# Nanobody substitutions against a bacterial DRTGG domain-containing protein

The target was a bacterial DRTGG domain-containing protein.

Target sequence: MTLLEVQKTLQAELLTLNVDLSRDVSSACASDLMSDVLAFHSPNTLILTGLTNQQTIRTVEIADAVGVVFVRGKRPENEIIEFALKKQIPLMTTNYCMYDASGLLYAKGLSGVTEQVRNFHKRND

Starting nanobody, numbered sequentially like the target: QVQLQESGGGLVQAGGSLRLSCAASGIINSDNVYAWYRQTPGKQRERIAIIYILGQTYYVDSVKGRFTISRDDAKNTMYLQMNSLIPEDTAVYYCNLIEVGDHSLDDFWGRGTQVTVSS

Modelled complex:
Amino acid sequence: MTLLEVQKTLQAELLTLNVDLSRDVSSACASDLMSDVLAFHSPNTLILTGLTNQQTIRTVEIADAVGVVFVRGKRPENEIIEFALKKQIPLMTTNYCMYDASGLLYAKGLSGVTEQVRNFHKRND
Amino acid sequence: QVQLQESGGGLVQAGGSLRLSCAASGIINSDNVYAWYRQTPGKQRERIAIIYILGQTYYVDSVKGRFTISRDDAKNTMYLQMNSLIPEDTAVYYCNLIEVGDHSLDDFWGRGTQVTVSS
């Protein structure tokens, strides 16, 4: 599915204007832990989070994520939105909570990232 | 306070190989991301390889298939194996360590090591 289809599915407000919403989304990661987001890399991963600080945007850059959906109507400060726009990182906000947002996208066929959790447990044990 | 020390740079003929090392001291947390960057004069520093917390790797197209990033967590050391080197690989190479907390990131950088590939 595309970022535009994500926006429609989640009734999301686009925060970073003039970004390309035609990009493909192949998987999603829903977490408020930066270590979950940075556990692995998958092409065209969408991040769902309630975290809105500058370090969240840095995390998105390191992960090479396709975009971010903030849940529960959360939105970052304008300076953070401007920084993300300069980096061409699509930011959206939805009124859905994380579980409902994830469920709506999963019902549309957007899978998660289950294989990497197994590898993380091997390293951490 | 994390300290990074690169080694293994130098002069090599085209077609040759080098192995860069980046030794880290003072690491407190176990969730770390390592990356290699390079910079040529007059250009911005570019990330060429990264290894994520669970060991998955990613490379830019210009080095894919020739370079291999790896890590040894017991020694707190990251490596970059560079094969089939070409003159365009000539740059200063920087190691980057990111300590990942639940809600925080701490970026650390090495001082850089010169790699020169002669034709």
């Amino acid at each position: 599915m595309t970022l535009l289809e994500v926006q429609k599915t989640l009734q999301a407000e686009l925060l970073t204007l003039n970004v390309d919403l035609s990009r493909d989304v192949s998987s999603a990661c829903a977490s408020d832990l930066m270590s979950d987001v940075l556990a692995f890399h998958s092409p065209n991963t969408l991040i769902l989070t309630g975290l809105t600080n500058q370090q969240t945007i840095r995390t998105v850059e390191i992960a090479d994520a396709v975009g971010v959906v903030f849940v529960r109507g959360k939105r970052p400060e304008n300076e953070i939105i401007e920084f993300a726009l300069k980096k061409q990182i699509p930011l959206m906000t939805t009124n859905y909570c994380m579980y409902d947002a994830s469920g709506l996208l999963y019902a549309k066929g957007l899978s998660g990232v289950t294989e990497q959790v197994r590898n993380f447990h091997k390293r951490n044990d | 306070q994390v300290q990074l020390q690169e080694s293994g740079g130098g002069l090599v003929q085209a077609g040759g190989s080098l192995r860069l090392s980046c030794a880290a001291s003072g690491i407190i947390n176990s969730d770390n991301v390592y990356a290699w960057y390079r910079q040529t004069p007059g250009k911005q520093r570019e990330r060429i390889a990264i290894i994520y917390i669970l060991g998955q790797t990613y490379y830019v197209d210009s080095v894919k298939g020739r370079f291999t990033i790896s890590r040894d967590d017991a020694k707190n050391t990251m490596y970059l194996q560079m094969n089939s080197l070409i003159p365009e690989d000539t740059a200063v190479y920087y190691c980057n360590l990111i300590e990942v907390g639940d809600h925080s990131l701490d970026d650390f950088w090495g001082r850089g090591t010169q790699v020169t590939v002669s034709s």

All structures and binding effects described here were computed, and none was measured.

## 1. I98Y

I98Y produced a large predicted gain in affinity and became the parent sequence. In the binder's CDR3, Tyr98 packed against target Ile62, as Ile98 had. Framework Arg47 gained a salt bridge to target Asp64, while binder Ile53 lost contact with target Ala39, and binder Leu105 with target Met34 and Thr59. These changes did not readily explain the size of the gain.

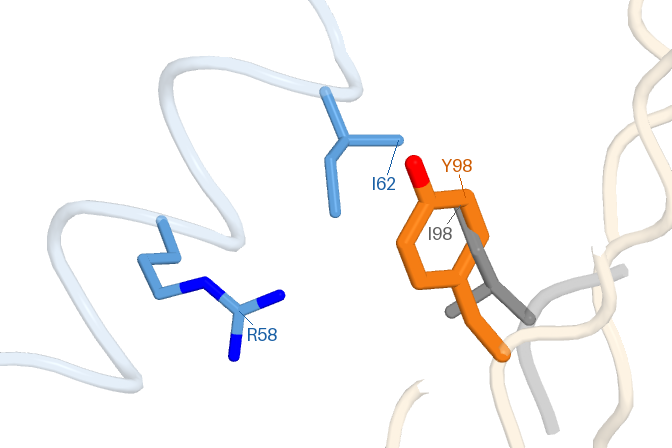
I98Y beside target Arg58 and Ile62, with the old side chain in gray, the new one in orange and target residues in blue. The close-ups each come from a single predicted structure, whose polar contacts are dashed; a bond that most other predictions lack is treated as absent in the text.

## 2. Y52H + I53V + L54M + V100W

Predicted binding was much weaker with Y52H + I53V + L54M + V100W, and no reliable pose emerged. In the parent sequence, CDR2 Tyr52 had packed across target Leu38 to His41, Ile62 and Ala63. Binder Ile53 and Leu54 had formed backbone hydrogen bonds with target Leu38 and Ala39, and CDR3 Val100 had lain against target Met34, Ser35 and Leu38. Reshaping so much of this largely nonpolar contact may have spoiled the fit.

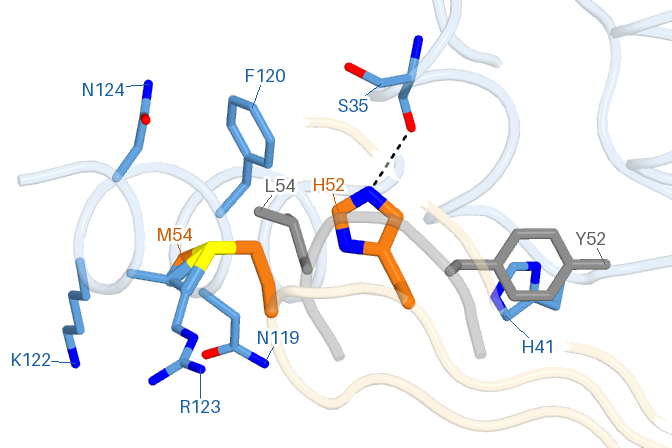
Y52H and L54M, with target residues including Ser35, His41, Phe120 and Arg123.

## 3. H103Y + S104D + L105W + D107E

The CDR3 substitutions H103Y + S104D + L105W + D107E increased predicted affinity and were carried forward. Binder His103 and Ser104 had only grazed the target. Tyr103 now packed on target Leu33 and formed backbone hydrogen bonds with Met34 and Ser35, while binder Asp104 hydrogen-bonded to target Gln55. Binder Glu107 preserved the salt bridge to target Arg58.

Binder Leu105 had touched target Gln55 and Arg58. Trp105 also reached target Met34, Leu38 and Ile62 and hydrogen-bonded to Thr59, consistent with an indole's broad nonpolar face and hydrogen-bond donor. In CDR1, Asp31 gained packing on target Phe120 and a salt bridge to Arg123. The candidate did not separate the individual contributions.

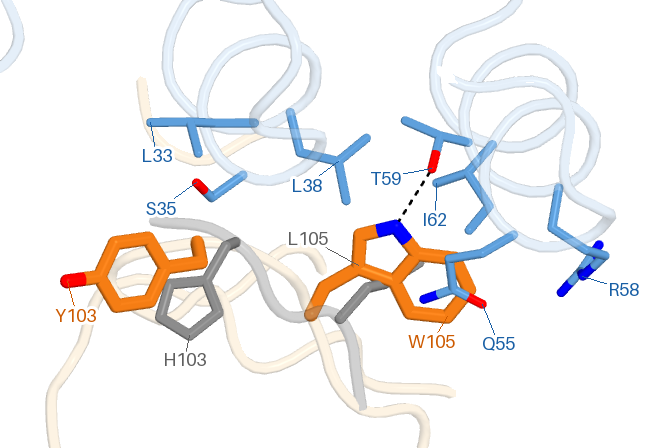
L105W and H103Y near target Leu33, Leu38, Gln55, Arg58, Thr59 and Ile62, with the old binder overlaid on the new pose.

## 4. Y58S + Y98I + W105L + E107D

Y58S + Y98I + W105L + E107D caused a large predicted loss, so the parent sequence was retained. CDR2 Ser58 gave up the tyrosine's hydrogen bond and most of its packing with target His41. Binder Ile98 still touched target Ile62 but lacked the hydrogen bond that Tyr98 had by then formed with target Arg58. Binder Leu105 lost the contacts with target Leu38, Gln55's side of the packing surface, Thr59 and Ile62, though its backbone still bonded to Gln55. Binder Asp107 kept its salt bridge, whereas Asp31 lost its own. Reduced aromatic packing was a plausible cause.

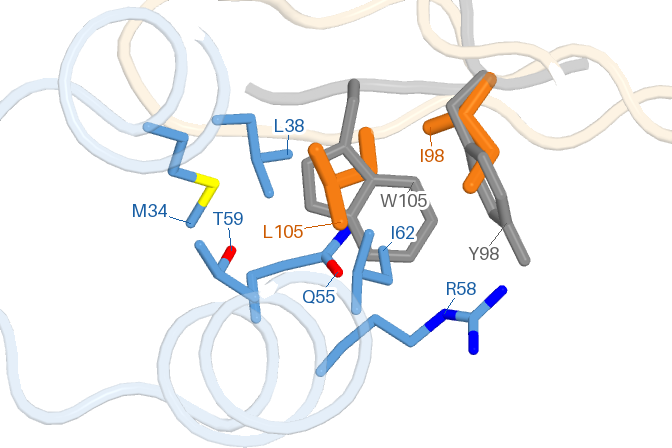
W105L and Y98I near target Met34, Leu38, Arg58, Thr59 and Ile62, with the old binder overlaid on the new pose.

## 5. D31T + I53F + Y98N + E107V

With D31T + I53F + Y98N + E107V, predicted affinity fell sharply, and the binder could not be placed with confidence. The substitutions removed the negative charges that had paired binder Asp31 with target Arg123 and binder Glu107 with target Arg58. They also took away the ring that had met target Ile62 and put a bulkier residue where binder Ile53 had packed on target Ala39, Phe120 and Arg123. Any of these could have contributed.

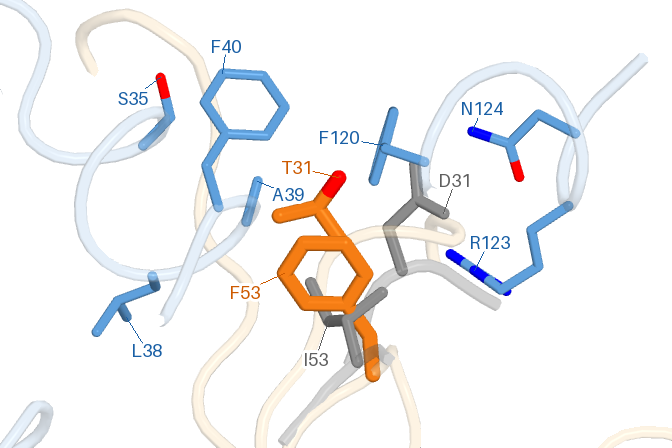
I53F and D31T laid onto the parent pose, near target Leu38, Ala39, Phe120 and Arg123.

## 6. D31E

D31E alone weakened predicted binding and was not kept. Binder Asp31 had packed on target Phe120 and paired with Arg123, but Glu31 made no persistent target contact. Binder Ile53 also lost its packing on that arginine. Because the charge was unchanged, the result suggested that the shorter side chain positioned its carboxylate better.

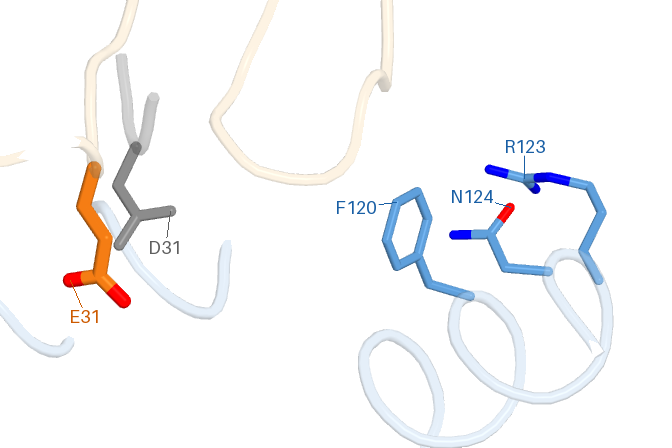
D31E beside target Phe120, Arg123 and Asn124.

## 7. I53N + Y98N + D102G + D104E

A large predicted loss followed I53N + Y98N + D102G + D104E, which yielded no dependable pose. Polar asparagines replaced binder Ile53 and Tyr98, which had packed on target residues including Phe120 and Ile62, respectively. Glycine may have loosened CDR3 where the Asp102 backbone had bonded to target Ser35, and Glu104 lengthened the side chain that had bonded to target Gln55. The individual effects could not be resolved.

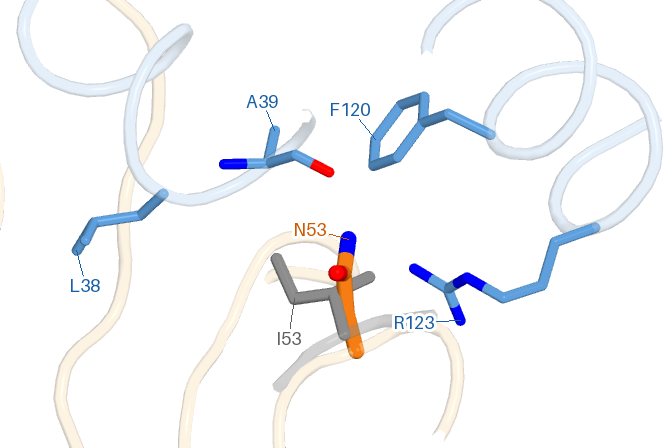
I53N laid onto the parent pose, near target Leu38, Ala39, Phe120 and Arg123.

## 8. Y98I

Predicted affinity increased with Y98I, and this candidate became the parent sequence. Binder Ile98 kept the packing on target Ile62 but gave up the hydrogen bond to target Arg58, to which framework Tyr37 now bonded. Binder Arg47 gained a hydrogen bond to the backbone of target Glu61, and binder Ile50 packed on target Ile62. Some interactions were lost, including the hydrogen bond from binder Tyr58 to target His41 and a salt bridge from binder Asp73 to target Arg123.

This substitution reversed that of candidate 1, yet both were predicted gains. The preference at position 98 therefore appeared to depend on the rest of CDR3, perhaps because Trp105 now also occupied the surface around target Ile62.

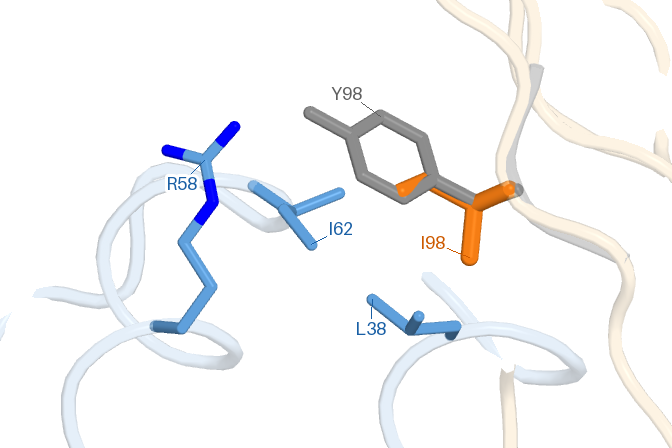
Y98I beside target Leu38, Arg58 and Ile62.

## 9. Y52H + Y58F + Y103W + D104I

Y52H + Y58F + Y103W + D104I gave far weaker predicted binding and was set aside. Binder Phe58 and Trp103 maintained their predecessors' packing on target His41 and Leu33. Binder His52 packed on target Phe40 and His41 but lacked the hydrogen bonds from Tyr52 to the backbone of target Ile62 and Ala63. Nonpolar Ile104 lost the hydrogen bond to target Gln55, and the salt bridge from binder Asp31 also disappeared. The missing polar interactions offered a likely explanation.

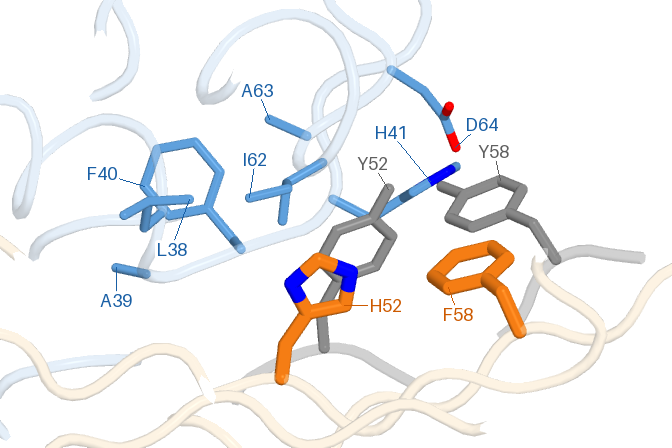
Y52H and Y58F, with target residues including Phe40, His41, Ile62 and Ala63.

## 10. D31N + Q56G + Y58S + W105L

The combination D31N + Q56G + Y58S + W105L greatly decreased predicted affinity. The binder shifted, and neutral Asn31 only brushed target Ser35 instead of engaging Phe120 and Arg123. CDR2 Gly56 lost the glutamine's hydrogen bond to the backbone of target His41, although binder Ser58 still packed on that residue. Binder Leu105 no longer reached target Leu38 or Ile62. With several sites disturbed, the loss could not be assigned to one substitution.

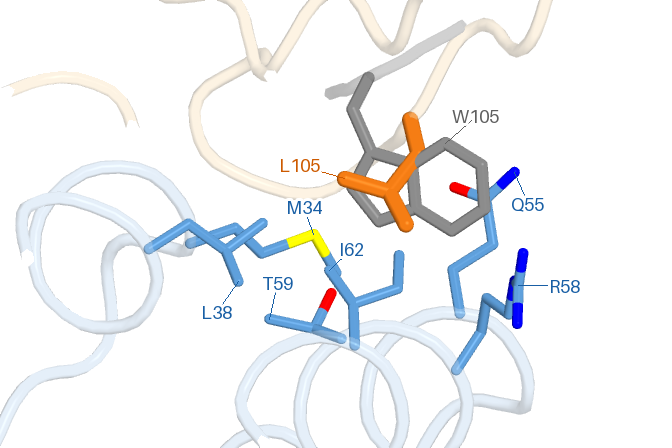
W105L near target Met34, Leu38, Gln55, Arg58, Thr59 and Ile62, with the old binder overlaid on the new pose.

## 11. W105L

W105L by itself resulted in a large predicted loss, leaving the parent sequence unchanged. Binder Leu105 retained packing on target Met34, Arg58 and Thr59 and the backbone hydrogen bond to Gln55. It lost the packing on target Leu38, Gln55 and Ile62, as well as the hydrogen bond to Thr59.

The pose shifted, bringing binder Val33 and Tyr52 onto target Leu38 while separating binder Asp31 from target Phe120 and Arg123. Trp105 thus appeared both to fill its own site and to help orient the whole nanobody. This substitution may also have accounted for much of the predicted loss in candidates 4 and 10.

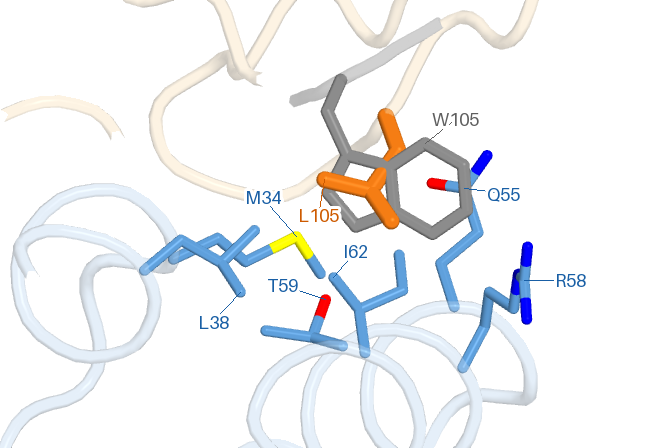
W105L alone near target Met34, Leu38, Thr59 and Ile62, with the old binder overlaid on the new pose.

## 12. Y52F + Q56H + D102I + W105T

Predicted binding weakened markedly with Y52F + Q56H + D102I + W105T. In a shifted pose, binder Phe52 packed more widely but, lacking a hydroxyl, made no hydrogen bonds to the target backbone. Binder His56 moved from target His41 to Phe40 and Phe120, and the backbone at binder position 102 bonded to target Met34 in place of Ser35. The small Thr105 touched only target Met34. The added packing in CDR2 apparently did not offset the lost interactions.

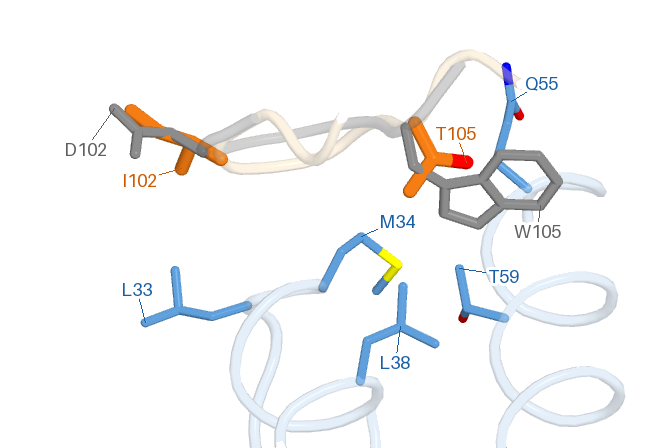
W105T and D102I near target Leu33, Met34, Leu38, Gln55 and Thr59, with the old binder overlaid on the new pose.

## 13. N32I + L54A + Y58A + W105I

N32I + L54A + Y58A + W105I lowered predicted affinity and was not adopted. CDR1 position 32 had no stable target contact before or after, and binder Ala58 still touched target His41. Binder Ala54 left target Gln116, Asn119, Phe120 and Arg123, instead packing on Phe40 and forming a backbone hydrogen bond with Ala39. Binder Ile105 packed only on target Met34 and Arg58, and the pose again shifted. The contacts did not show why this predicted loss was smaller than that of W105L alone.

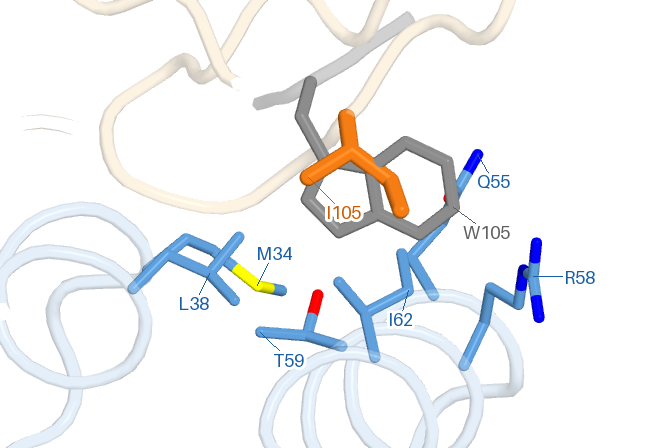
W105I near target Met34, Leu38, Arg58, Thr59 and Ile62, with the old binder overlaid on the new pose.

## 14. D31S + Y52L + L54V + G101R

For D31S + Y52L + L54V + G101R, the predicted loss was large and the pose was uncertain. Binder Ser31 lacked the charge for target Arg123, Leu52 lacked the tyrosine's ring and hydroxyl, and Val54 shortened the side chain that had lain along the target helix carrying Phe120. CDR3 Arg101 added bulk and positive charge where glycine had just skimmed target Ser35. Each was a possible contributor.

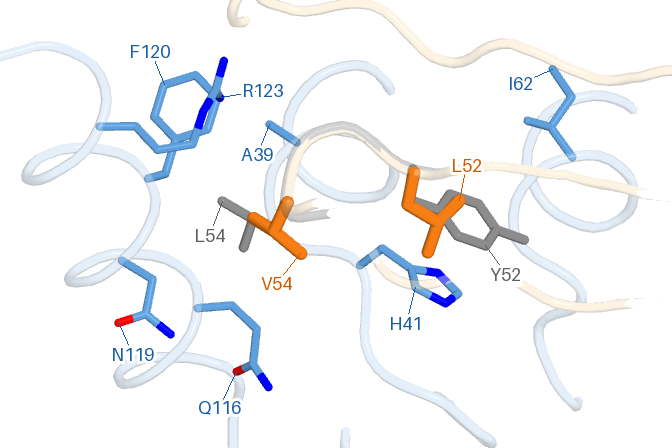
L54V and Y52L laid onto the parent pose, near target His41, Ile62, Phe120 and Arg123.

## 15. I50L + Y52G + Y58E + D102G

I50L + Y52G + Y58E + D102G led to much weaker predicted binding, with no credible pose. Binder Leu50 altered the branching of a side chain that had packed on target Ile62, and Gly102 added flexibility near target Ser35. Binder Gly52 and Glu58 removed the aromatic rings that had rested on target His41, probably depriving CDR2 of much of its support.

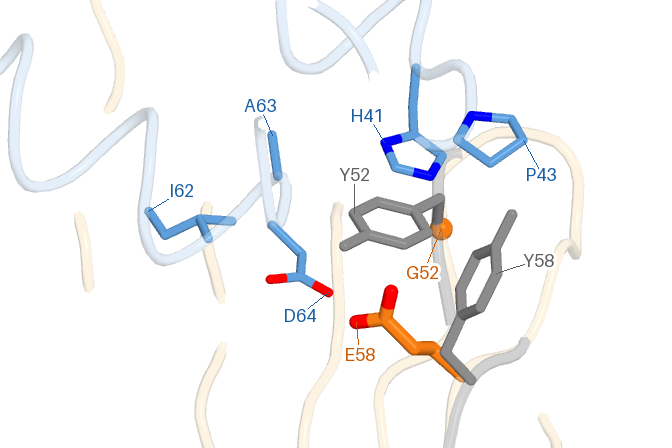
Y58E and Y52G laid onto the parent pose, near target His41, Pro43, Ile62, Ala63 and Asp64.

## Final design and target preferences

Candidate 8 was the best design overall, with a confidently modelled interface and much stronger predicted binding than the starting nanobody. It differed from the start by H103Y + S104D + L105W + D107E.

Final sequence: QVQLQESGGGLVQAGGSLRLSCAASGIINSDNVYAWYRQTPGKQRERIAIIYILGQTYYVDSVKGRFTISRDDAKNTMYLQMNSLIPEDTAVYYCNLIEVGDYDWDEFWGRGTQVTVSS

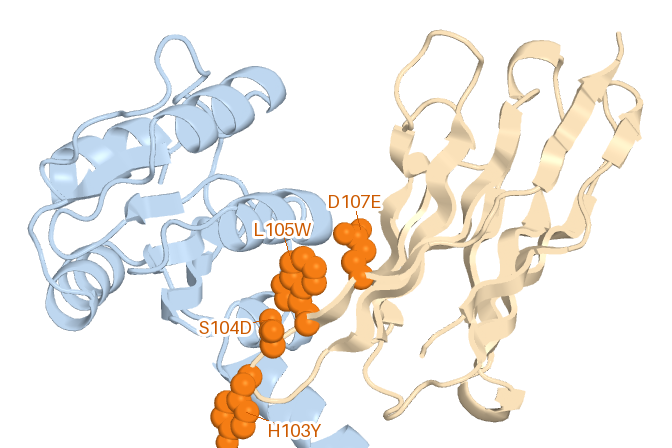
The final complex, with the target in pale blue, the binder in pale orange and side chains differing from the start as orange spheres.

The predictions most clearly favored tryptophan at binder position 105, covering target Met34, Leu38 and Ile62 and hydrogen-bonding to Thr59. They also favored aspartate over glutamate at binder position 31, facing target Phe120 and Arg123. With the revised CDR3, isoleucine was preferred to tyrosine at position 98, beside target Ile62.

Other preferences were less certain because they rested on combined substitutions. The favored design used Tyr52 to bond to the target backbone at Ile62 and Ala63, aliphatic Ile53 and Leu54 against target Phe120, and Gln56 and Tyr58 against target His41. In CDR3, aromatic Tyr103 met target Leu33, polar Asp104 bonded to target Gln55, and acidic Glu107 paired with target Arg58. The predictions argued against a smaller side chain at position 105 or a longer acid at position 31 and, more tentatively, against replacing Tyr52 or removing the charges that faced the target's arginines.